# A nanobody on a surface of strands and helices

The surface this nanobody covers runs across strands, helices and the loops between them, mixing aromatic side chains with charged ones. It belongs to a Chloroflexota protein with a pyridoxamine 5'-phosphate oxidase N-terminal domain, and the sequence may represent just one domain.

Target: MFDEQMRSVLSQAVIVRFTTIRPDGYPHTVPVWFMLDGEELALFSVRDNRKVKNALANPKGCIAIGGDPVGSPCYLIDGDLVVADDRDQEMATRITRHYEEPDKAEEYLQSWQNEDFVVLRLKPRRVVKIS

Starting nanobody: QVQLVESGGGLVQPGGSLRLSCAASGFTFSDYNMGWFRQDPGKEREFVAALLIEDGSTAYADSVKGRFTISRDNAKNTLYLQMNNPKPEDTAVYYCARWPALITKVSTKLVQYWGQGTQVTVSS

Numbering is sequential along each chain, not by an antibody scheme. All structures and binding outcomes here come from computation rather than measurement. Each mutant makes one replacement in the incumbent, the best design so far, and is compared with it.

## The CDR1 loop

Q: The binder's Asn33 has no steady contact with the target. Aspartate in place of Asn33 would impair predicted recognition. True?

A: True, and severely. The mutant has no reliable modelled placement. Contacts don't explain this, though the added charge may disturb the loop.

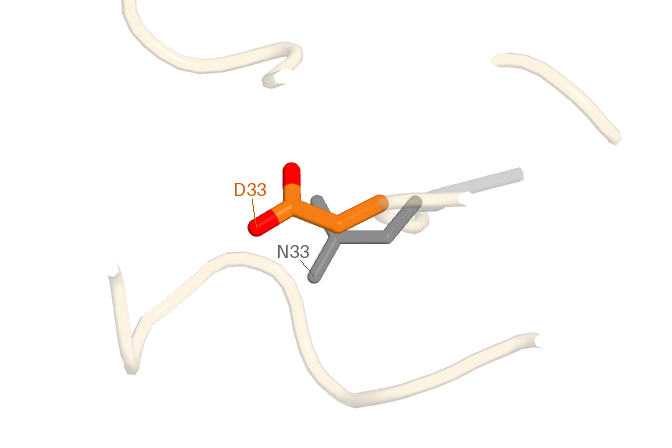
Aspartate in place of Asn33, in the scheme of gray for old, orange for new and blue for target residues, none of which is near enough to draw. Only one of the repeated predictions is pictured each time, with dashes for its possible hydrogen bonds; the discussion ignores those that don't recur across predictions.

Q: The binder's Asp31 touches the target's Ile15 and forms a salt bridge with its Arg17. With proline in place of Asp31, where is the mutant predicted to land?

A: Far below the incumbent, with no dependable binding arrangement. Proline removes the charge that pairs with Arg17 and may also strain the backbone.

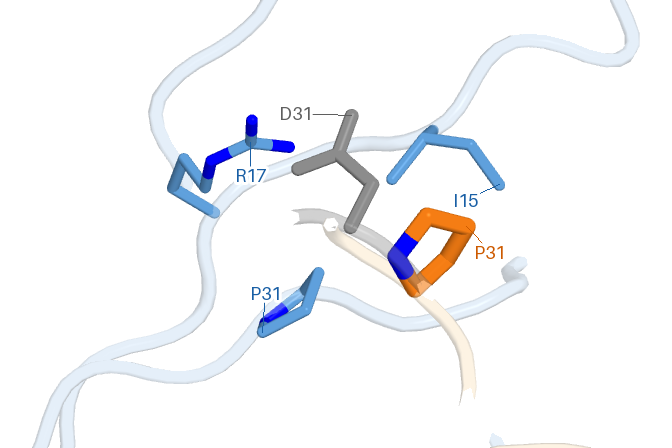
Proline in place of Asp31, with target Ile15, Arg17 and Pro31.

## CDR3 and the helix carrying target Tyr108

Q: The binder's Gln112 hydrogen-bonds to the target's Glu100. Judge asparagine in place of Gln112: does predicted binding drop?

A: No, it holds about steady. The shorter amide only grazes the target's Glu100, Lys104 and Tyr108, so the original hydrogen bond seems dispensable. Gln112 stays.

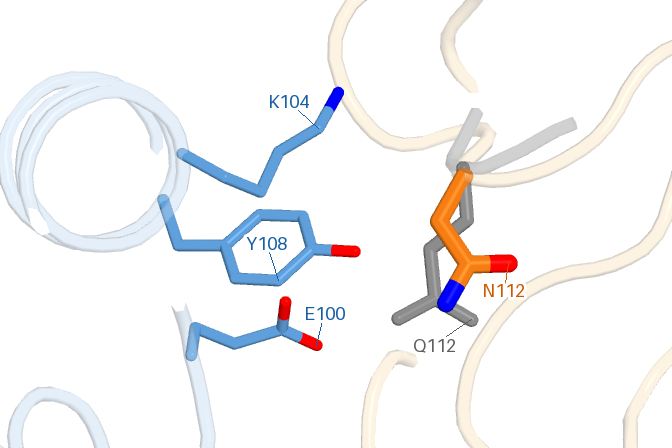
Asparagine in place of Gln112, with target Glu100, Lys104 and Tyr108.

Q: Would histidine in place of Gln112, that same partner of Glu100, tighten or loosen the modelled grip?

A: Neither, likely. The pose shifts, and histidine lies against the target's Glu107 and Tyr108, hydrogen-bonding to Ser111 and, through its backbone, Lys104. Meanwhile the binder's Leu102 leaves the target's Trp33 and Trp112. Gains and losses may cancel, and the incumbent stays.

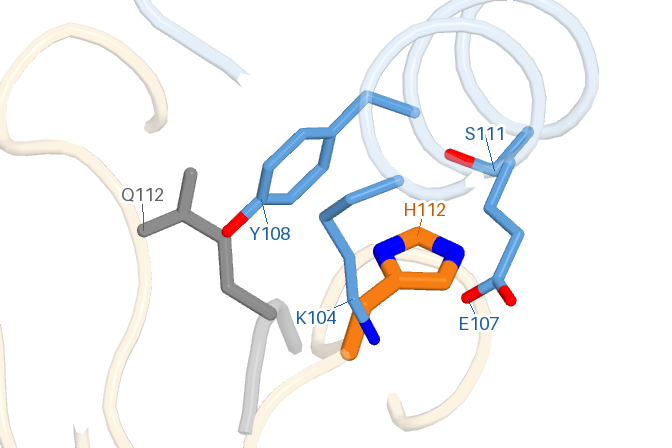
Histidine in place of Gln112, with target Lys104, Glu107, Tyr108 and Ser111, and the old binder laid onto the new pose.

Q: The binder's Pro100 rests against the target's Trp33 and Tyr108. Phenylalanine in place of Pro100 would impair predicted recognition. True?

A: True, by a wide margin, and no trustworthy pose emerges. The large ring may not fit, and the loop loses proline's stiffening effect.

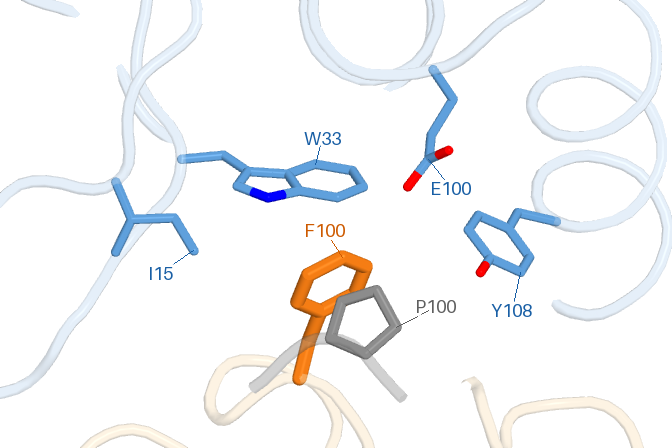
Phenylalanine in place of Pro100, with target Ile15, Trp33, Glu100 and Tyr108.

Q: The binder's Leu110 contacts the target's Tyr108 and Ser111, with a backbone hydrogen bond to Tyr108. Where does phenylalanine in place of Leu110 land in the predictions?

A: Below the incumbent. The pose shifts and the ring meets the target's Trp112 and Glu115 instead. The binder's Leu102 and Ile103 both lose Trp112, suggesting that the new shape unsettles their packing.

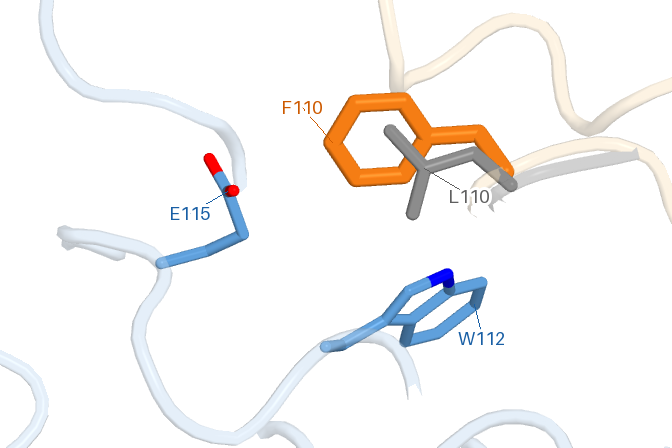
Phenylalanine in place of Leu110, with target Trp112 and Glu115, and the old binder laid onto the new pose.

Q: Judge proline in place of Leu110, again the neighbor of Tyr108 and Ser111: does computed binding drop?

A: Yes, it drops. Proline only brushes the target's Tyr108, and the backbone hydrogen bond is gone. The binder's Gln112 picks up Tyr108, but Ile103 loses it. Leucine's shape probably suits this spot better than either ring.

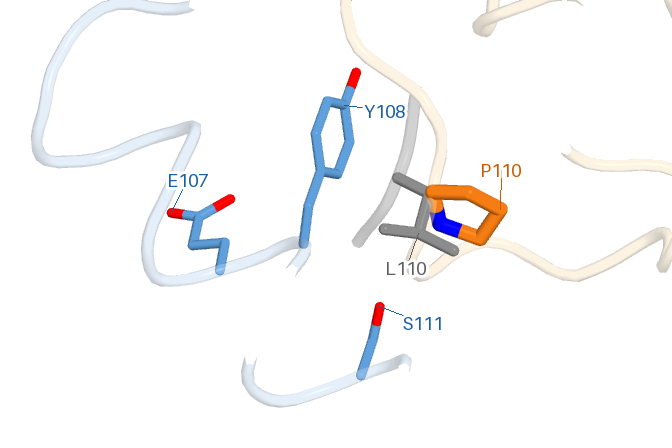
Proline in place of Leu110, with target Glu107, Tyr108 and Ser111.

## The aromatic patch around target Trp33

Q: Would asparagine in place of Pro100, which sits against the target's Trp33 and Tyr108, tighten or loosen the predicted grip?

A: Loosen it. In a shifted pose, asparagine touches the target's Trp33 and Trp112, while the binder's Ile103 and Leu110 lose their packing against Tyr108. Both replacements at this position suggest that compact, rigid proline helps arrange the loop.

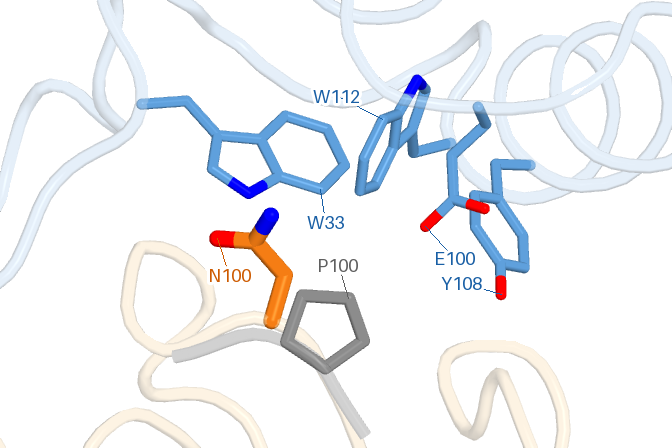
Asparagine in place of Pro100, with target Trp33, Glu100, Tyr108 and Trp112.

Q: The binder's Leu102 nestles against the target's Trp33, Phe44 and Trp112. Phenylalanine in place of Leu102 would impair predicted recognition. True?

A: Not true; recognition is expected to improve, and this mutant becomes the incumbent. Phenylalanine keeps all three partners, and its broad ring plausibly fills their aromatic hollow better. The pose shifts too: the binder's Ile53 reaches the target's Pro31, and Leu110 trades packing against Tyr108 and Ser111 for Glu115.

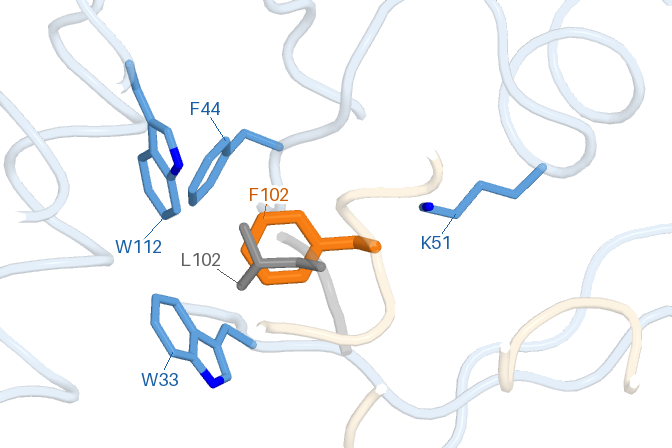
Phenylalanine in place of Leu102, with target Trp33, Phe44, Lys51 and Trp112.

## CDR1, CDR2 and the charged rim

Q: In the incumbent, now carrying Phe102, Asp31 still touches the target's Ile15 and pairs with Arg17. Where is asparagine in place of Asp31 predicted to land?

A: Below the incumbent. Asparagine contacts the target's Ile15 and Pro31, but offers Arg17 a hydrogen bond rather than a salt bridge. With size nearly unchanged, the missing charge is the likely cause.

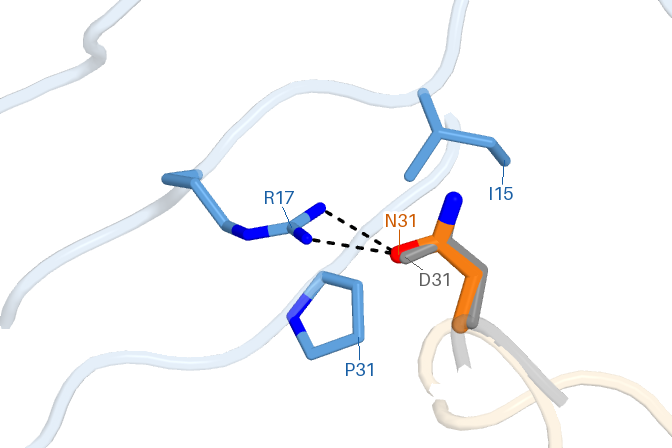
Asparagine in place of Asp31, with target Ile15, Arg17 and Pro31.

Q: The binder's Tyr32 only skims the target's Ile15 and Trp33. Judge proline in place of Tyr32: does predicted binding drop?

A: Yes, steeply, leaving no credible placement on the target. Such light contacts hardly explain that. Proline may distort CDR1, or the tyrosine may support the loop from within.

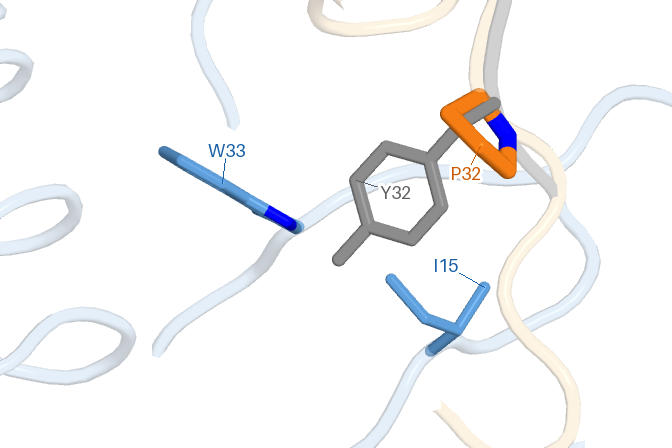
Proline in place of Tyr32, with target Ile15 and Trp33, and the mutant laid onto the earlier design's pose.

Q: The binder's Glu54, in CDR2, touches the target's Val30, hydrogen-bonds to Asn49 and forms a salt bridge with Lys51. Would tyrosine in place of Glu54 tighten or loosen the modelled grip?

A: Loosen it greatly. Tyrosine leans on the target's His28 and keeps none of those interactions. A bulky, neutral ring is probably a poor substitute for a carboxylate facing lysine.

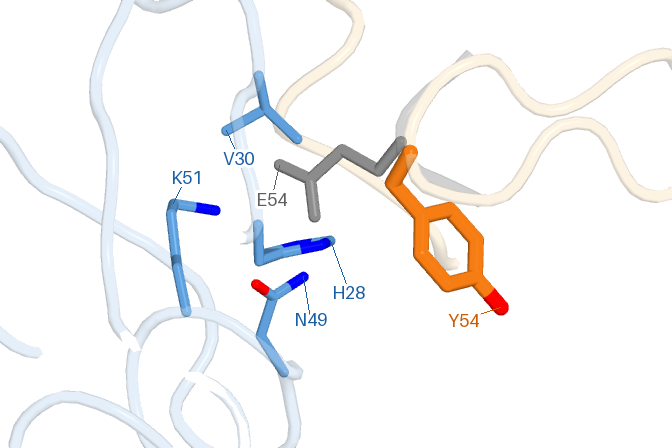
Tyrosine in place of Glu54, with target His28, Val30, Asn49 and Lys51.

## Around target Trp112 and Arg17

Q: The binder's Ile103 lies against the target's Trp112 and Phe117. Tryptophan in place of Ile103 would impair predicted recognition. True?

A: True. Tryptophan keeps both partners and adds the target's Val46 and Glu115, but the binder's Leu110 loses Glu115 and Tyr113 loses a hydrogen bond to the target's Glu100. The double ring may be bulky enough to displace its neighbors.

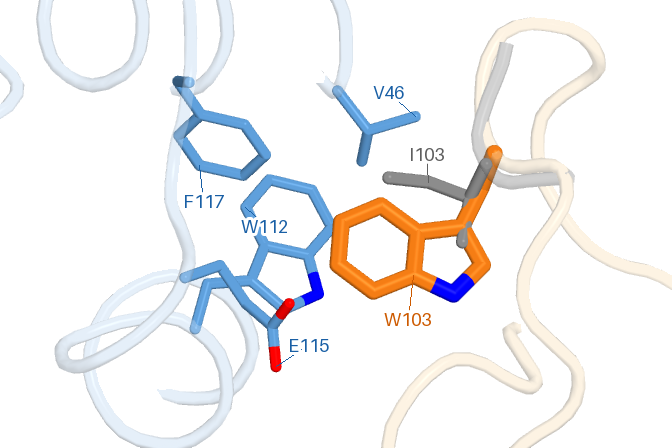
Tryptophan in place of Ile103, with target Val46, Trp112, Glu115 and Phe117.

Q: Where do the predictions put leucine in place of Asp31, the binder's contact with Ile15 and Arg17?

A: Far below the incumbent. Leucine touches the target's Ile15, Arg17 and Pro31 but cannot form a salt bridge or a side-chain hydrogen bond. Every replacement tried here removes the negative charge, which nonpolar contact apparently cannot make up for.

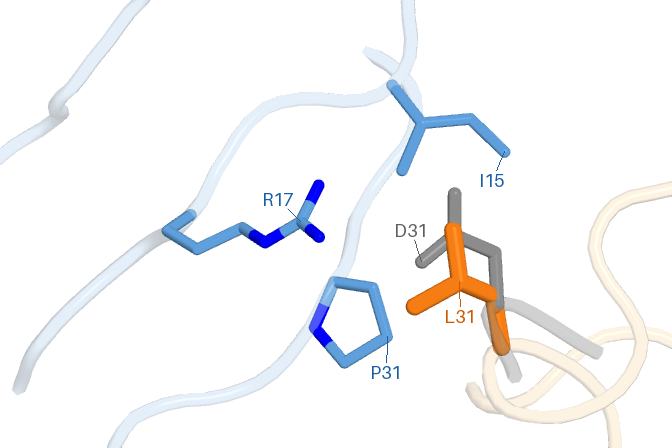
Leucine in place of Asp31, with target Ile15, Arg17 and Pro31.

Q: Judge phenylalanine in place of Ile103, the neighbor of the target's Trp112 and Phe117: does computed binding drop?

A: No, it climbs, and this replacement is kept. Phenylalanine reaches the target's Val46, Trp112, Glu115 and Phe117, just as tryptophan does, so these partners alone don't explain the difference. The binder's Leu110 and Tyr113 keep the contacts they lose with tryptophan, suggesting that a single ring fits with less crowding.

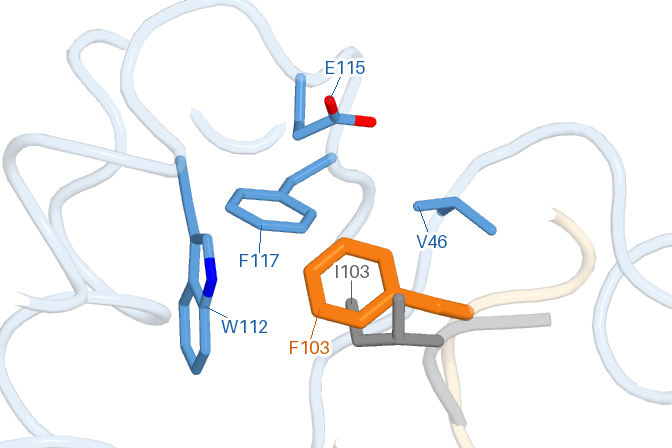
Phenylalanine in place of Ile103, with target Val46, Trp112, Glu115 and Phe117.

## The whole interface

The best design carries phenylalanine in place of both Leu102 and Ile103. It is predicted to bind far better than the starting nanobody, with a confidently modelled interface.

Final nanobody: QVQLVESGGGLVQPGGSLRLSCAASGFTFSDYNMGWFRQDPGKEREFVAALLIEDGSTAYADSVKGRFTISRDNAKNTLYLQMNNPKPEDTAVYYCARWPAFFTKVSTKLVQYWGQGTQVTVSS

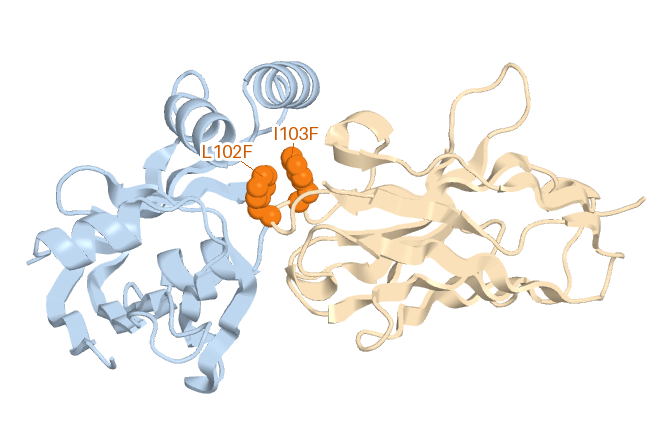
The final complex, with the target pale blue, the binder pale orange and the side chains that differ from the start as orange spheres.

The predictions favor an aromatic center flanked by charge pairs. Binder position 102 suits phenylalanine, set against the target's Trp33, Phe44 and Trp112. Position 103 suits another, beside Val46, Trp112 and Phe117. At the rim, they favor acidic side chains, with the binder's Asp31 facing Arg17 and its Glu54 facing Lys51.

Around these anchors, the models prefer to keep the binder's Pro100, Leu110, Tyr32 and Asn33, while position 112 accepts glutamine, asparagine or histidine about equally. They argue against neutralizing either acidic anchor, putting proline at 31, 32 or 110, and adding bulk indiscriminately, as with phenylalanine at 100 or 110 or tryptophan at 103.